Design notebook: a 65-residue minibinder against bis(5'-nucleosyl)-tetraphosphatase (symmetrical)

The surface the binder covers is mostly helical, with one loop at its edge. It mixes small and greasy side chains with several arginines and glutamates, so it offers both shallow packing and charge pairing. The target is bis(5'-nucleosyl)-tetraphosphatase (symmetrical) from Bacillota, an enzyme that splits dinucleoside tetraphosphates. Nothing here was measured in a laboratory: structures and binding effects alike are computational predictions.

Target sequence: MANYQEILAARLSEKRYLHSLGVAGTAARLASKNKVDPEQARLAGLLHDYARDLPPGELLTLAAGAGLITCELERRLPILLHGPVGALLIKQDLGIKDRAVLQAVARHTVGAVAMTALDKIIYLADVIEPERRFPGVEELRRLAAADLNAALLKAFETSILYLVGKGQPLHPVTIEARNYLLLSGQEETSA
Starting binder sequence: MSFSESSKEFIRRFIEEGRKEGKSDNQILIDFAGGLPDIDPEAFEEIKKKHTKSEIIAEVKKLMS

Modelled complex:
């Protein structure tokens, strides 16, 4: 039996470990409401921050060695690589072979174009898990209970507005992910 | 620091219901950490007001044994 919780408790700070538990539970609840396997979501949520506490130099070395770096922003802000590096490491260290789990972990940092239901659930659970505190989080939790896509769109917008307000750079994939979701919603409604 | 009897009773009920559903104790702990407001959100919020995350997780584990 895998003891992922013990491995994470040894690897992550206490705060990050408790966050990972909250994300796992939130993801399982969202999955149940959205016809996604709750065990798959629980696992991806639990492991999503596996590489979060690695030093920036190590994130860069692992990402470069595996061909995971996609743009110069990621070289300047290696924390943006902890999703892709996390997916690499949970496969290598823990034997996780479920490609949907690996993908959701990889995509959780900045999103992606054409996210699957599991991808959306993990991204959103990271934003709304019970320990998160920011203006509007309760409204976002309520929206997530009713409409996964609407909640995800709001989550992207909240992140983008926050980063702009702080004078921080935006990852271009986050913009593309938001646009894809926005435009796909228009097609689904008209169809 | 110490949990009220009503808080302990809520946690025990949550553990018992999870076990009846066939969840492992690890799954139950994770689901508690995810905040299941659908079951008894007022009880969960009272616990969060009075206790740290670390204290809550420790108490859940204690009541599982």
């Amino acid at each position: 039996m895998a003891n992922y919780q013990e491995i994470l408790a040894a690897r992550l700070s206490e705060k990050r470990y408790l966050h990972s538990l909250g994300v796992a539970g939130t993801a399982a609840r969202l999955a149940s409401k959205n016809k996604v396997d709750p065990e798959q979501a629980r696992l991806a949520g639990l492991l999503h921050d596996y590489a979060r506490d690695l030093p920036p130099g190590e994130l860069l070395t692992l990402a470069a060695g595996a061909g995971l770096i996609t743009c110069e922003l990621e070289r300047r802000l290696p924390i943006l690589l902890h999703g892709p590096v996390g997916a690499l490491l949970i496969k290598q260290d823990l034997g996780i072979k479920d490609r949907a789990v690996l993908q959701a972990v990889a995509r959780h940092t900045v999103g992606a174009v054409a996210m699957t239901a599991l991808d959306k659930i993990i991204y959103l659970a990271d934003v709304i898990e019970p320990e998160r505190r920011f203006p509007g989080v309760e409204e976002l939790r309520r929206l997530a209970a009713a409409d996964l896509n609407a909640a995800l769109l709001k989550a992207f917008e909240t992140s983008i507005l926050y980063l702009v307000g702080k004078g921080q750079p935006l990852h271009p994939v986050t913009i593309e992910a938001r646009n894809y979701l926005l435009l796909s919603g228009q097609e689904e409604t008209s169809a | 620091m110490s949990f009220s009897e009503s808080s302990k009773e809520f946690i025990r009920r949550f553990i018992e219901e999870g076990r009846k559903e066939g969840k492992s104790d690890n799954q139950i702990l994770i689901d508690f950490a995810g905040g299941l407001p659908d079951i008894d959100p007022e009880a969960f919020e009272e616990i969060k007001k009075k206790h740290t995350k670390s204290e809550i997780i420790a108490e859940v584990k204690k009541l599982m044994s």

On the target, the helical part includes Gln5, Glu14, Leu18, Leu21, Ala24, Arg29, Glu39 and Arg42; the loop runs from Glu129 to Arg133. Each step below is compared with the parent, the best design so far by prediction.

Step 1. The change is Asp38Asn, at the end of the binder's helix 2. The starting design has no reliably modelled placement on the target, so no contact can be assigned to Asp38. The variant comes out behind in the prediction, and the starting design remains the parent. Asn38 has no dependable placement either. The change removes a negative charge, but the contacts cannot say why that matters.

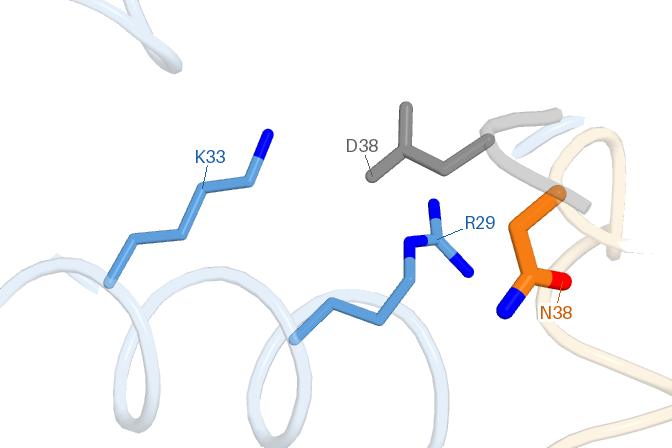
In this close-up of Asp38Asn, the old side chain is gray, the new one orange, and the target's Arg29 and Lys33 are blue. Only one of the repeated predictions is pictured each time, with dashes for its possible hydrogen bonds; only those that persist from model to model count as bonds in the text.

Step 2. Asn26Asp is made near the start of helix 2. Asn26 likewise has no contact that can be trusted in the parent. This time the predicted affinity increases, and the variant becomes the parent. The model now settles on a placement, in which the backbone of Asp26 hydrogen-bonds to the target's Gln5. Because the side chain does not make that bond, the contacts leave the benefit of the new charge unexplained.

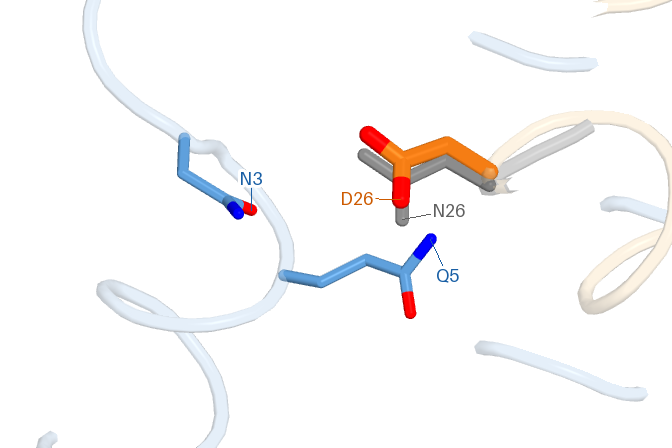
Close-up of Asn26Asp with the target's Asn3 and Gln5.

Step 3. Four changes come together: Gln27Tyr, Ile30Val and Gly35Lys in helix 2, and Lys53Thr in helix 4. In the parent, Gln27 hydrogen-bonds to the target's Glu39 and lies against Arg42. Ile30 packs among Gln5, Ala24, Arg42 and Leu46, while Gly35 only grazes Arg29 and Pro130. Lys53 pairs with Glu129, hydrogen-bonds to the backbone of Leu18 and packs against Leu18 and Glu131. The modelled interface deteriorates severely, and the parent stays. No reliable placement survives. Losing the positive charge at 53 may contribute, since threonine cannot pair with Glu129, but the four effects cannot be separated.

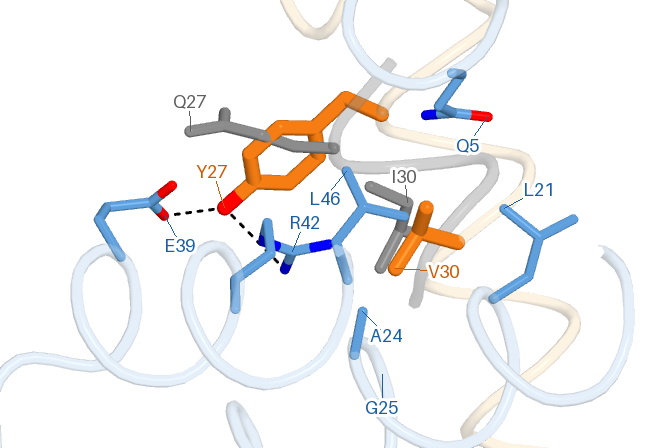
Close-up of Ile30Val and Gln27Tyr with the target's Gln5, Leu21, Ala24, Gly25, Glu39, Arg42 and Leu46.

Step 4. Lys53Arg exchanges one positive side chain for another at the helix 4 position just described, where lysine meets Leu18, Glu129 and Glu131. The variant is predicted to bind more tightly and becomes the parent. Arg53 keeps every one of lysine's contacts. Elsewhere, Asp26 now packs on Gln5 and Ile57 on Leu18, while Gln27 loses its packing on Arg42. Retaining the charge fits the retained contacts, but they do not show why arginine should be better than lysine.

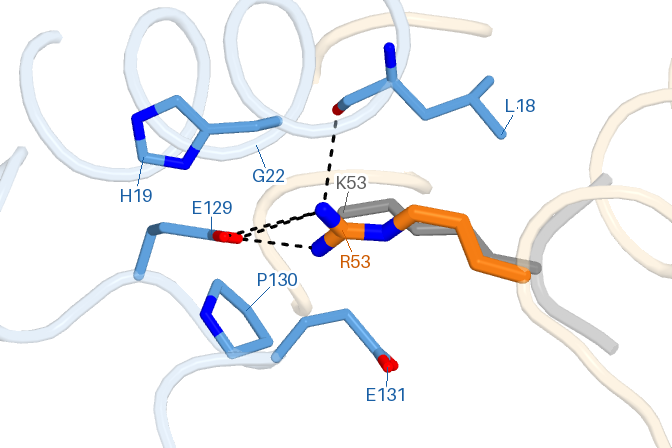
Close-up of Lys53Arg with the target's Leu18, His19, Gly22, Glu129, Pro130 and Glu131.

Step 5. Gly34Lys and Gly35Ser replace neighboring glycines in helix 2. The backbone of Gly34 hydrogen-bonds to the target's Arg29; Gly35 makes only light contact with Arg29 and Pro130. The predicted effect is strongly negative, so the parent is kept. The variant has no dependable placement. A long, positive lysine is probably unwelcome so near Arg29, though the serine shares in the result.

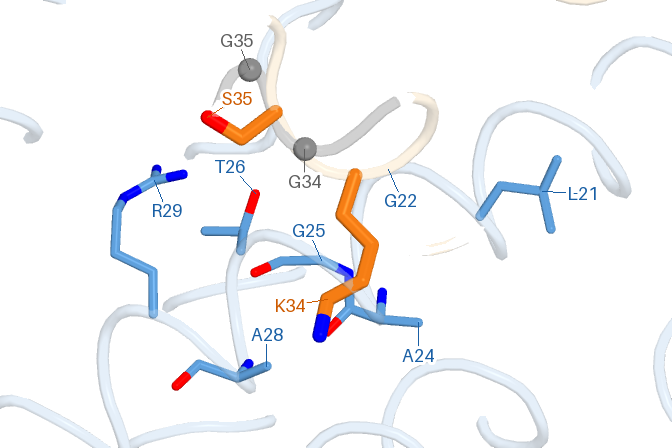
Close-up of Gly34Lys and Gly35Ser, with the variant laid onto the parent's pose and the target's Leu21, Gly22, Ala24, Gly25, Thr26, Ala28 and Arg29.

Step 6. Arg53Gln and Ser54Lys are made side by side in helix 4. Arg53 holds Glu129 and Leu18 as before, and Ser54 hydrogen-bonds to the target's Glu14. The pair is predicted to bind more weakly, and the parent stands. Lys54 does form a salt bridge with Glu14, but Gln53 keeps only its packing on Glu131. Asp38 gains a salt bridge with Lys33, while Asp26 loses its backbone hydrogen bond to Gln5. The likely cost is the charge pairing at 53, which neutral glutamine cannot supply, although the two changes are not tested apart.

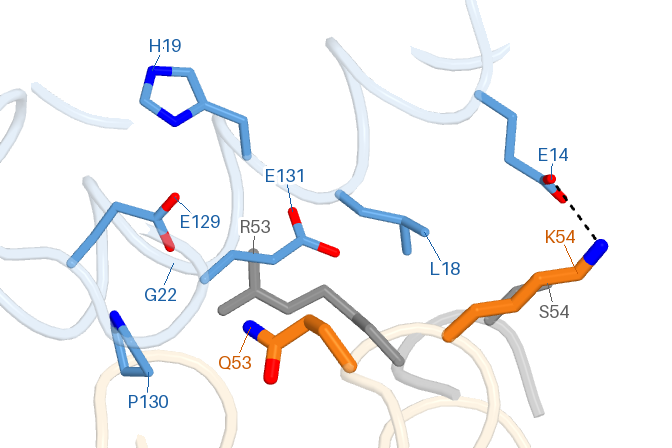
Close-up of Arg53Gln and Ser54Lys with the target's Glu14, Leu18, His19, Gly22, Glu129, Pro130 and Glu131.

Step 7. Leu29Phe, Ala33Ile and Leu36Lys fall in helix 2, and Ile57Val in helix 4. Leu29 lightly touches the target's Gln5, Ala33 packs on Leu21, Leu36 on Arg29 and Ile57 on Leu18. In the prediction this set comes out behind, and the parent is unchanged. Phe29 gains packing on Gln5 and Leu21, and Ile33 still meets Leu21, but Lys36 and Val57 make only slight contact. Asp26 loses its contacts with Gln5, while Gln27 packs on Glu39 and Arg42. Placing lysine near Arg29 sets like charges together, one plausible cost among four changes.

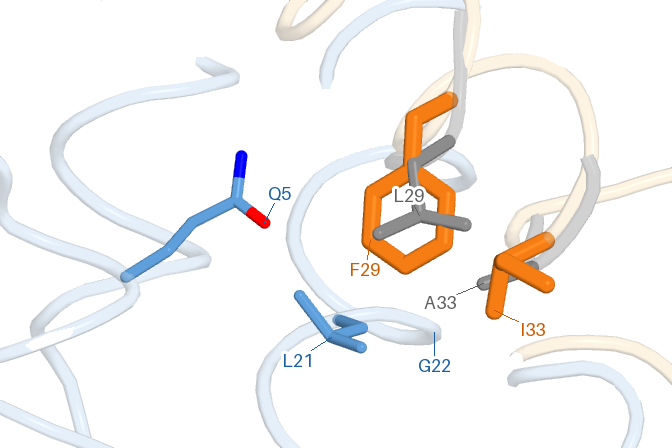
Close-up of Ala33Ile and Leu29Phe with the target's Gln5, Leu21 and Gly22.

Step 8. Arg53Leu changes position 53 alone. The arginine still combines its salt bridge to Glu129 with a hydrogen bond to the backbone of Leu18 and packing on Leu18 and Glu131. Predicted affinity decreases, leaving the parent in place. Leu53 preserves the packing but neither polar contact. Ile57 shifts from Leu18 to Leu21, and Gln27 packs on Arg42. An uncharged side chain cannot pair with Glu129, which probably accounts for the loss.

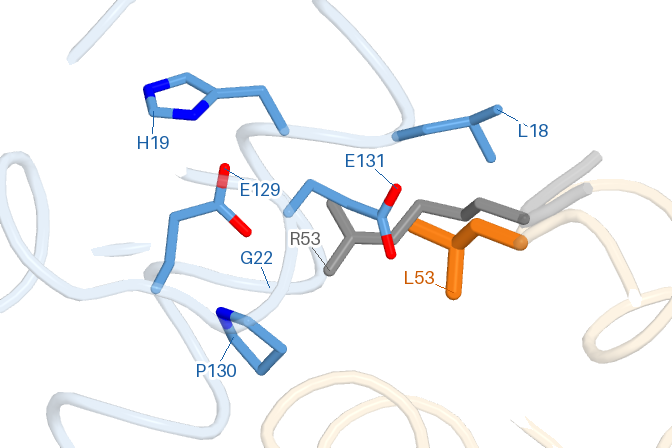
Close-up of Arg53Leu with the target's Leu18, His19, Gly22, Glu129, Pro130 and Glu131.

Step 9. Asp31Ala and Leu36Phe both lie in helix 2. Asp31 forms a salt bridge with the target's Arg42, and Leu36 packs on Arg29. The modelled interface deteriorates, so neither change is carried forward. Ala31 has no steady contact, whereas Phe36 still packs on Arg29. Ile30 also loses Leu46, and Arg53 its hydrogen bond to Leu18. The missing negative charge opposite Arg42 is a likely cause, but phenylalanine's share is unknown.

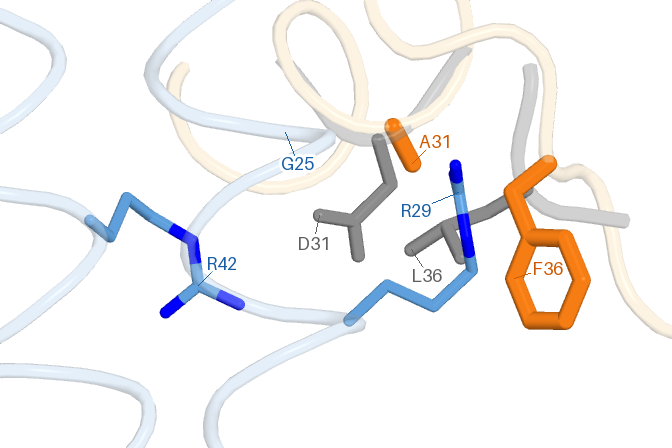
Close-up of Leu36Phe and Asp31Ala with the target's Gly25, Arg29 and Arg42.

Step 10. Gly34Pro returns to the helix 2 glycine whose backbone hydrogen-bonds to the target's Arg29. The predicted effect is negative, and large; the parent remains. Pro34 leaves no trustworthy placement. Proline stiffens the backbone and lacks its usual N–H, so it probably disturbs the local structure.

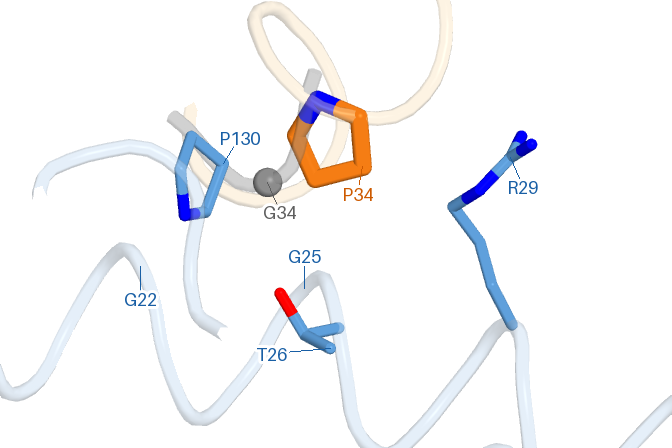
Close-up of Gly34Pro with the target's Gly22, Gly25, Thr26, Arg29 and Pro130.

Step 11. Ile30Thr puts a smaller, polar side chain in the middle of helix 2. Ile30 packs on the target's Gln5, Ala24, Arg42 and Leu46. Predicted affinity increases greatly, and the threonine design becomes the parent. Thr30 packs on Leu21 and Ala24 and hydrogen-bonds to Arg42. Gln27 also gains packing on Arg42 and a backbone hydrogen bond to it. Threonine's hydroxyl offers Arg42 a polar partner that isoleucine lacks, which likely helps.

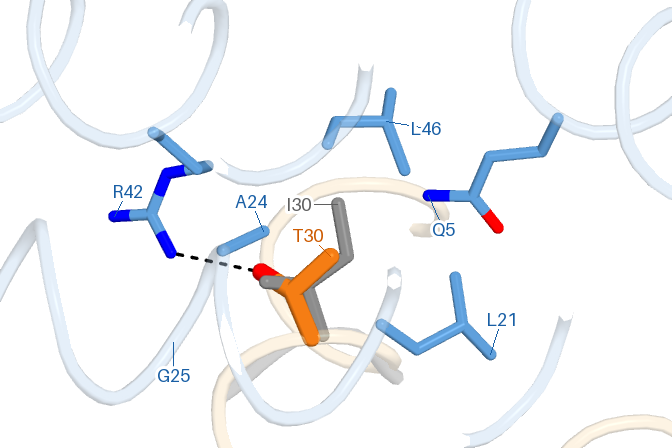
Close-up of Ile30Thr with the target's Gln5, Leu21, Ala24, Gly25, Arg42 and Leu46.

Step 12. Lys48Arg swaps like for like in helix 3, where Lys48 has no steady contact with the target. The prediction puts the variant level with the parent, which is retained. Arg48 brushes Pro130 and Glu131, perhaps too lightly to matter.

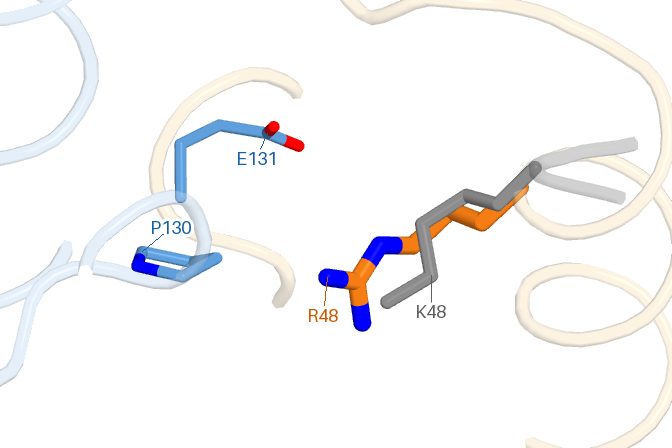
Close-up of Lys48Arg with the target's Pro130 and Glu131.

Step 13. Asp26Arg, Thr30Val, Phe44Tyr and Arg53Phe arrive together. Asp26 meets Gln5 through its backbone and by packing; Thr30 touches Leu21 and Ala24 and hydrogen-bonds to Arg42. Phe44, in helix 3, has no steady contact, and Arg53 pairs with Glu129 and packs on Glu131. The group is predicted to bind far more weakly, and the parent survives. No reliable placement is left. Valine cannot replace threonine's hydrogen bond, nor phenylalanine arginine's charge, but the blame cannot be divided.

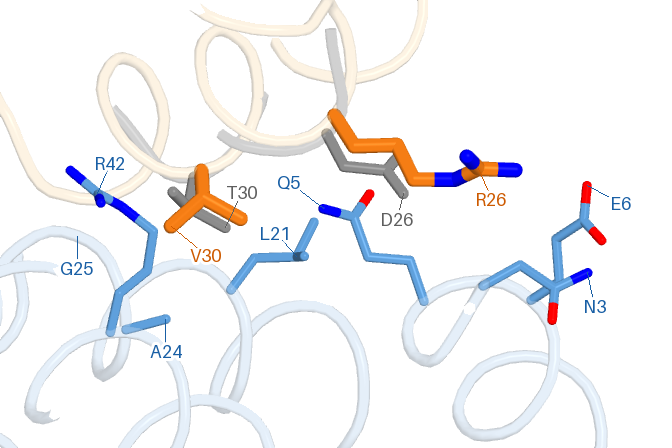
Close-up of Thr30Val and Asp26Arg with the target's Asn3, Gln5, Glu6, Leu21, Ala24, Gly25 and Arg42.

Step 14. Gly35Asn and Leu36Ala sit near the end of helix 2. Gly35 just grazes the target's Pro130, while Leu36 packs on Arg29. Together they improve the modelled interface, and both pass into the new parent. Asn35 hydrogen-bonds to Arg29 and to the backbone of Gly25, and packs on Arg29; Ala36 has no steady contact. Nearby, Pro37 packs on Pro130, Asp38 forms a salt bridge with Arg29, and Lys48 one with Glu131. Asparagine's polar side chain probably helps, though the pair is untested separately.

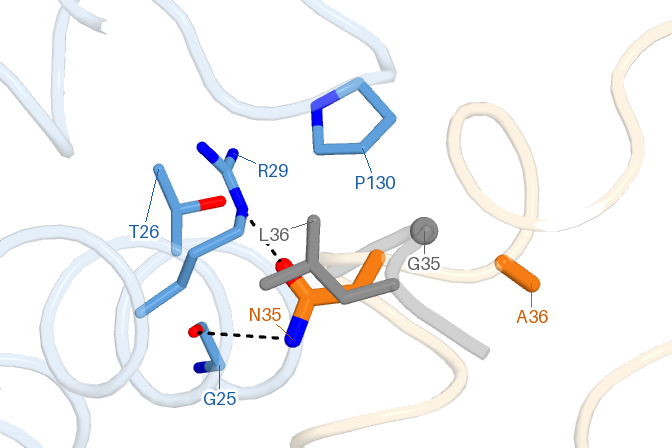
Close-up of Gly35Asn and Leu36Ala with the target's Gly25, Thr26, Arg29 and Pro130.

Step 15. Gln27Val and Pro37Tyr are in helix 2, Phe44Met and Lys48Arg in helix 3. Gln27 hydrogen-bonds to Glu39, and packs on and bonds through its backbone to Arg42. Pro37 packs on Pro130, Phe44 has no steady contact, and Lys48 pairs with Glu131 but lies near the like-charged Arg133. The combination comes out ahead in the prediction and becomes the parent. Val27 keeps only its packing on Arg42. Tyr37 packs on Pro130 and hydrogen-bonds to Glu131; Met44 remains without steady contact, and Arg48 keeps its salt bridge. Arg53 loses its hydrogen bond to Leu18. Tyrosine's added polar contact may help, but no single change can claim the gain.

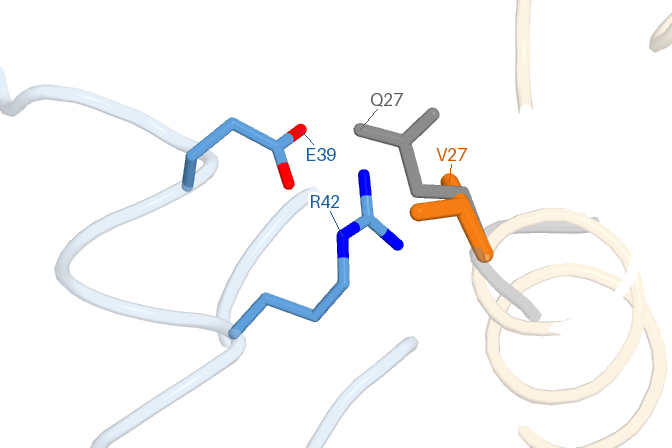
Close-up of Gln27Val with the target's Glu39 and Arg42.

Step 16. Leu29Phe is now made alone in helix 2, where Leu29 packs on the target's Leu21. The variant is predicted to bind more weakly, and the parent holds. Phe29 still packs on Leu21, Asp38 packs on Arg29, and Arg53 regains its hydrogen bond to Leu18. However, Thr30 loses its packing on Leu21, perhaps because the larger ring crowds it.

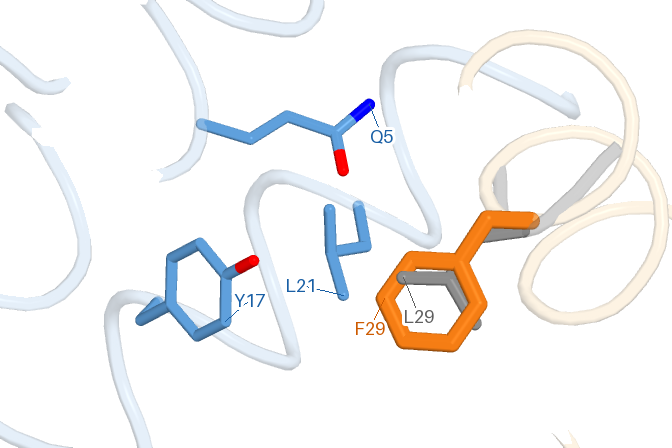
Close-up of Leu29Phe with the target's Gln5, Tyr17 and Leu21.

The best design overall is the one from Step 15, with a confidently modelled interface and a predicted affinity far above that of the start.

Final binder sequence: MSFSESSKEFIRRFIEEGRKEGKSDDVILTDFAGNAYDIDPEAMEEIRKKHTRSEIIAEVKKLMS

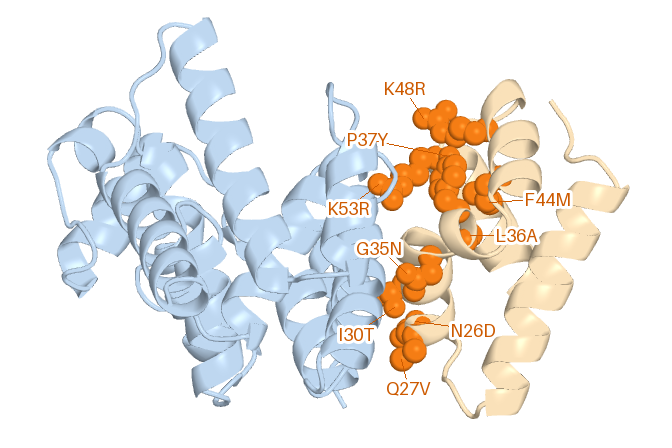
The whole final complex, with the target pale blue, the binder pale orange and the side chains that differ from the start shown as orange spheres.

What this target wants from a binder, as far as the predictions favor anything, is a polar and well-charged helix 2 backed by a positive anchor in helix 4. Position 53 is the clearest case: arginine does better than lysine, and leucine alone does worse, so a positive side chain facing Glu129 is favored. Position 30 favors threonine, which reaches Arg42 while packing on Leu21 and Ala24; valine appears only in failing groups. Position 29 favors leucine over the larger phenylalanine. Position 34 favors glycine, and proline there is best avoided.

Other lessons are more tentative. Aspartate at 26 improves on asparagine, for reasons the contacts leave open. Aspartates at 31 and 38 suit Arg42 and Arg29, although alanine at 31 was tried only in company and asparagine at 38 only before a reliable placement existed. Asparagine at 35, tyrosine at 37 and valine at 27 belong to successful combinations, without separate proof. Arginine at 48 pairs with Glu131 but made no difference when tried alone in an earlier parent. The predictions advise against placing extra positive charge beside Arg29, or giving up the charge at 53 for packing alone.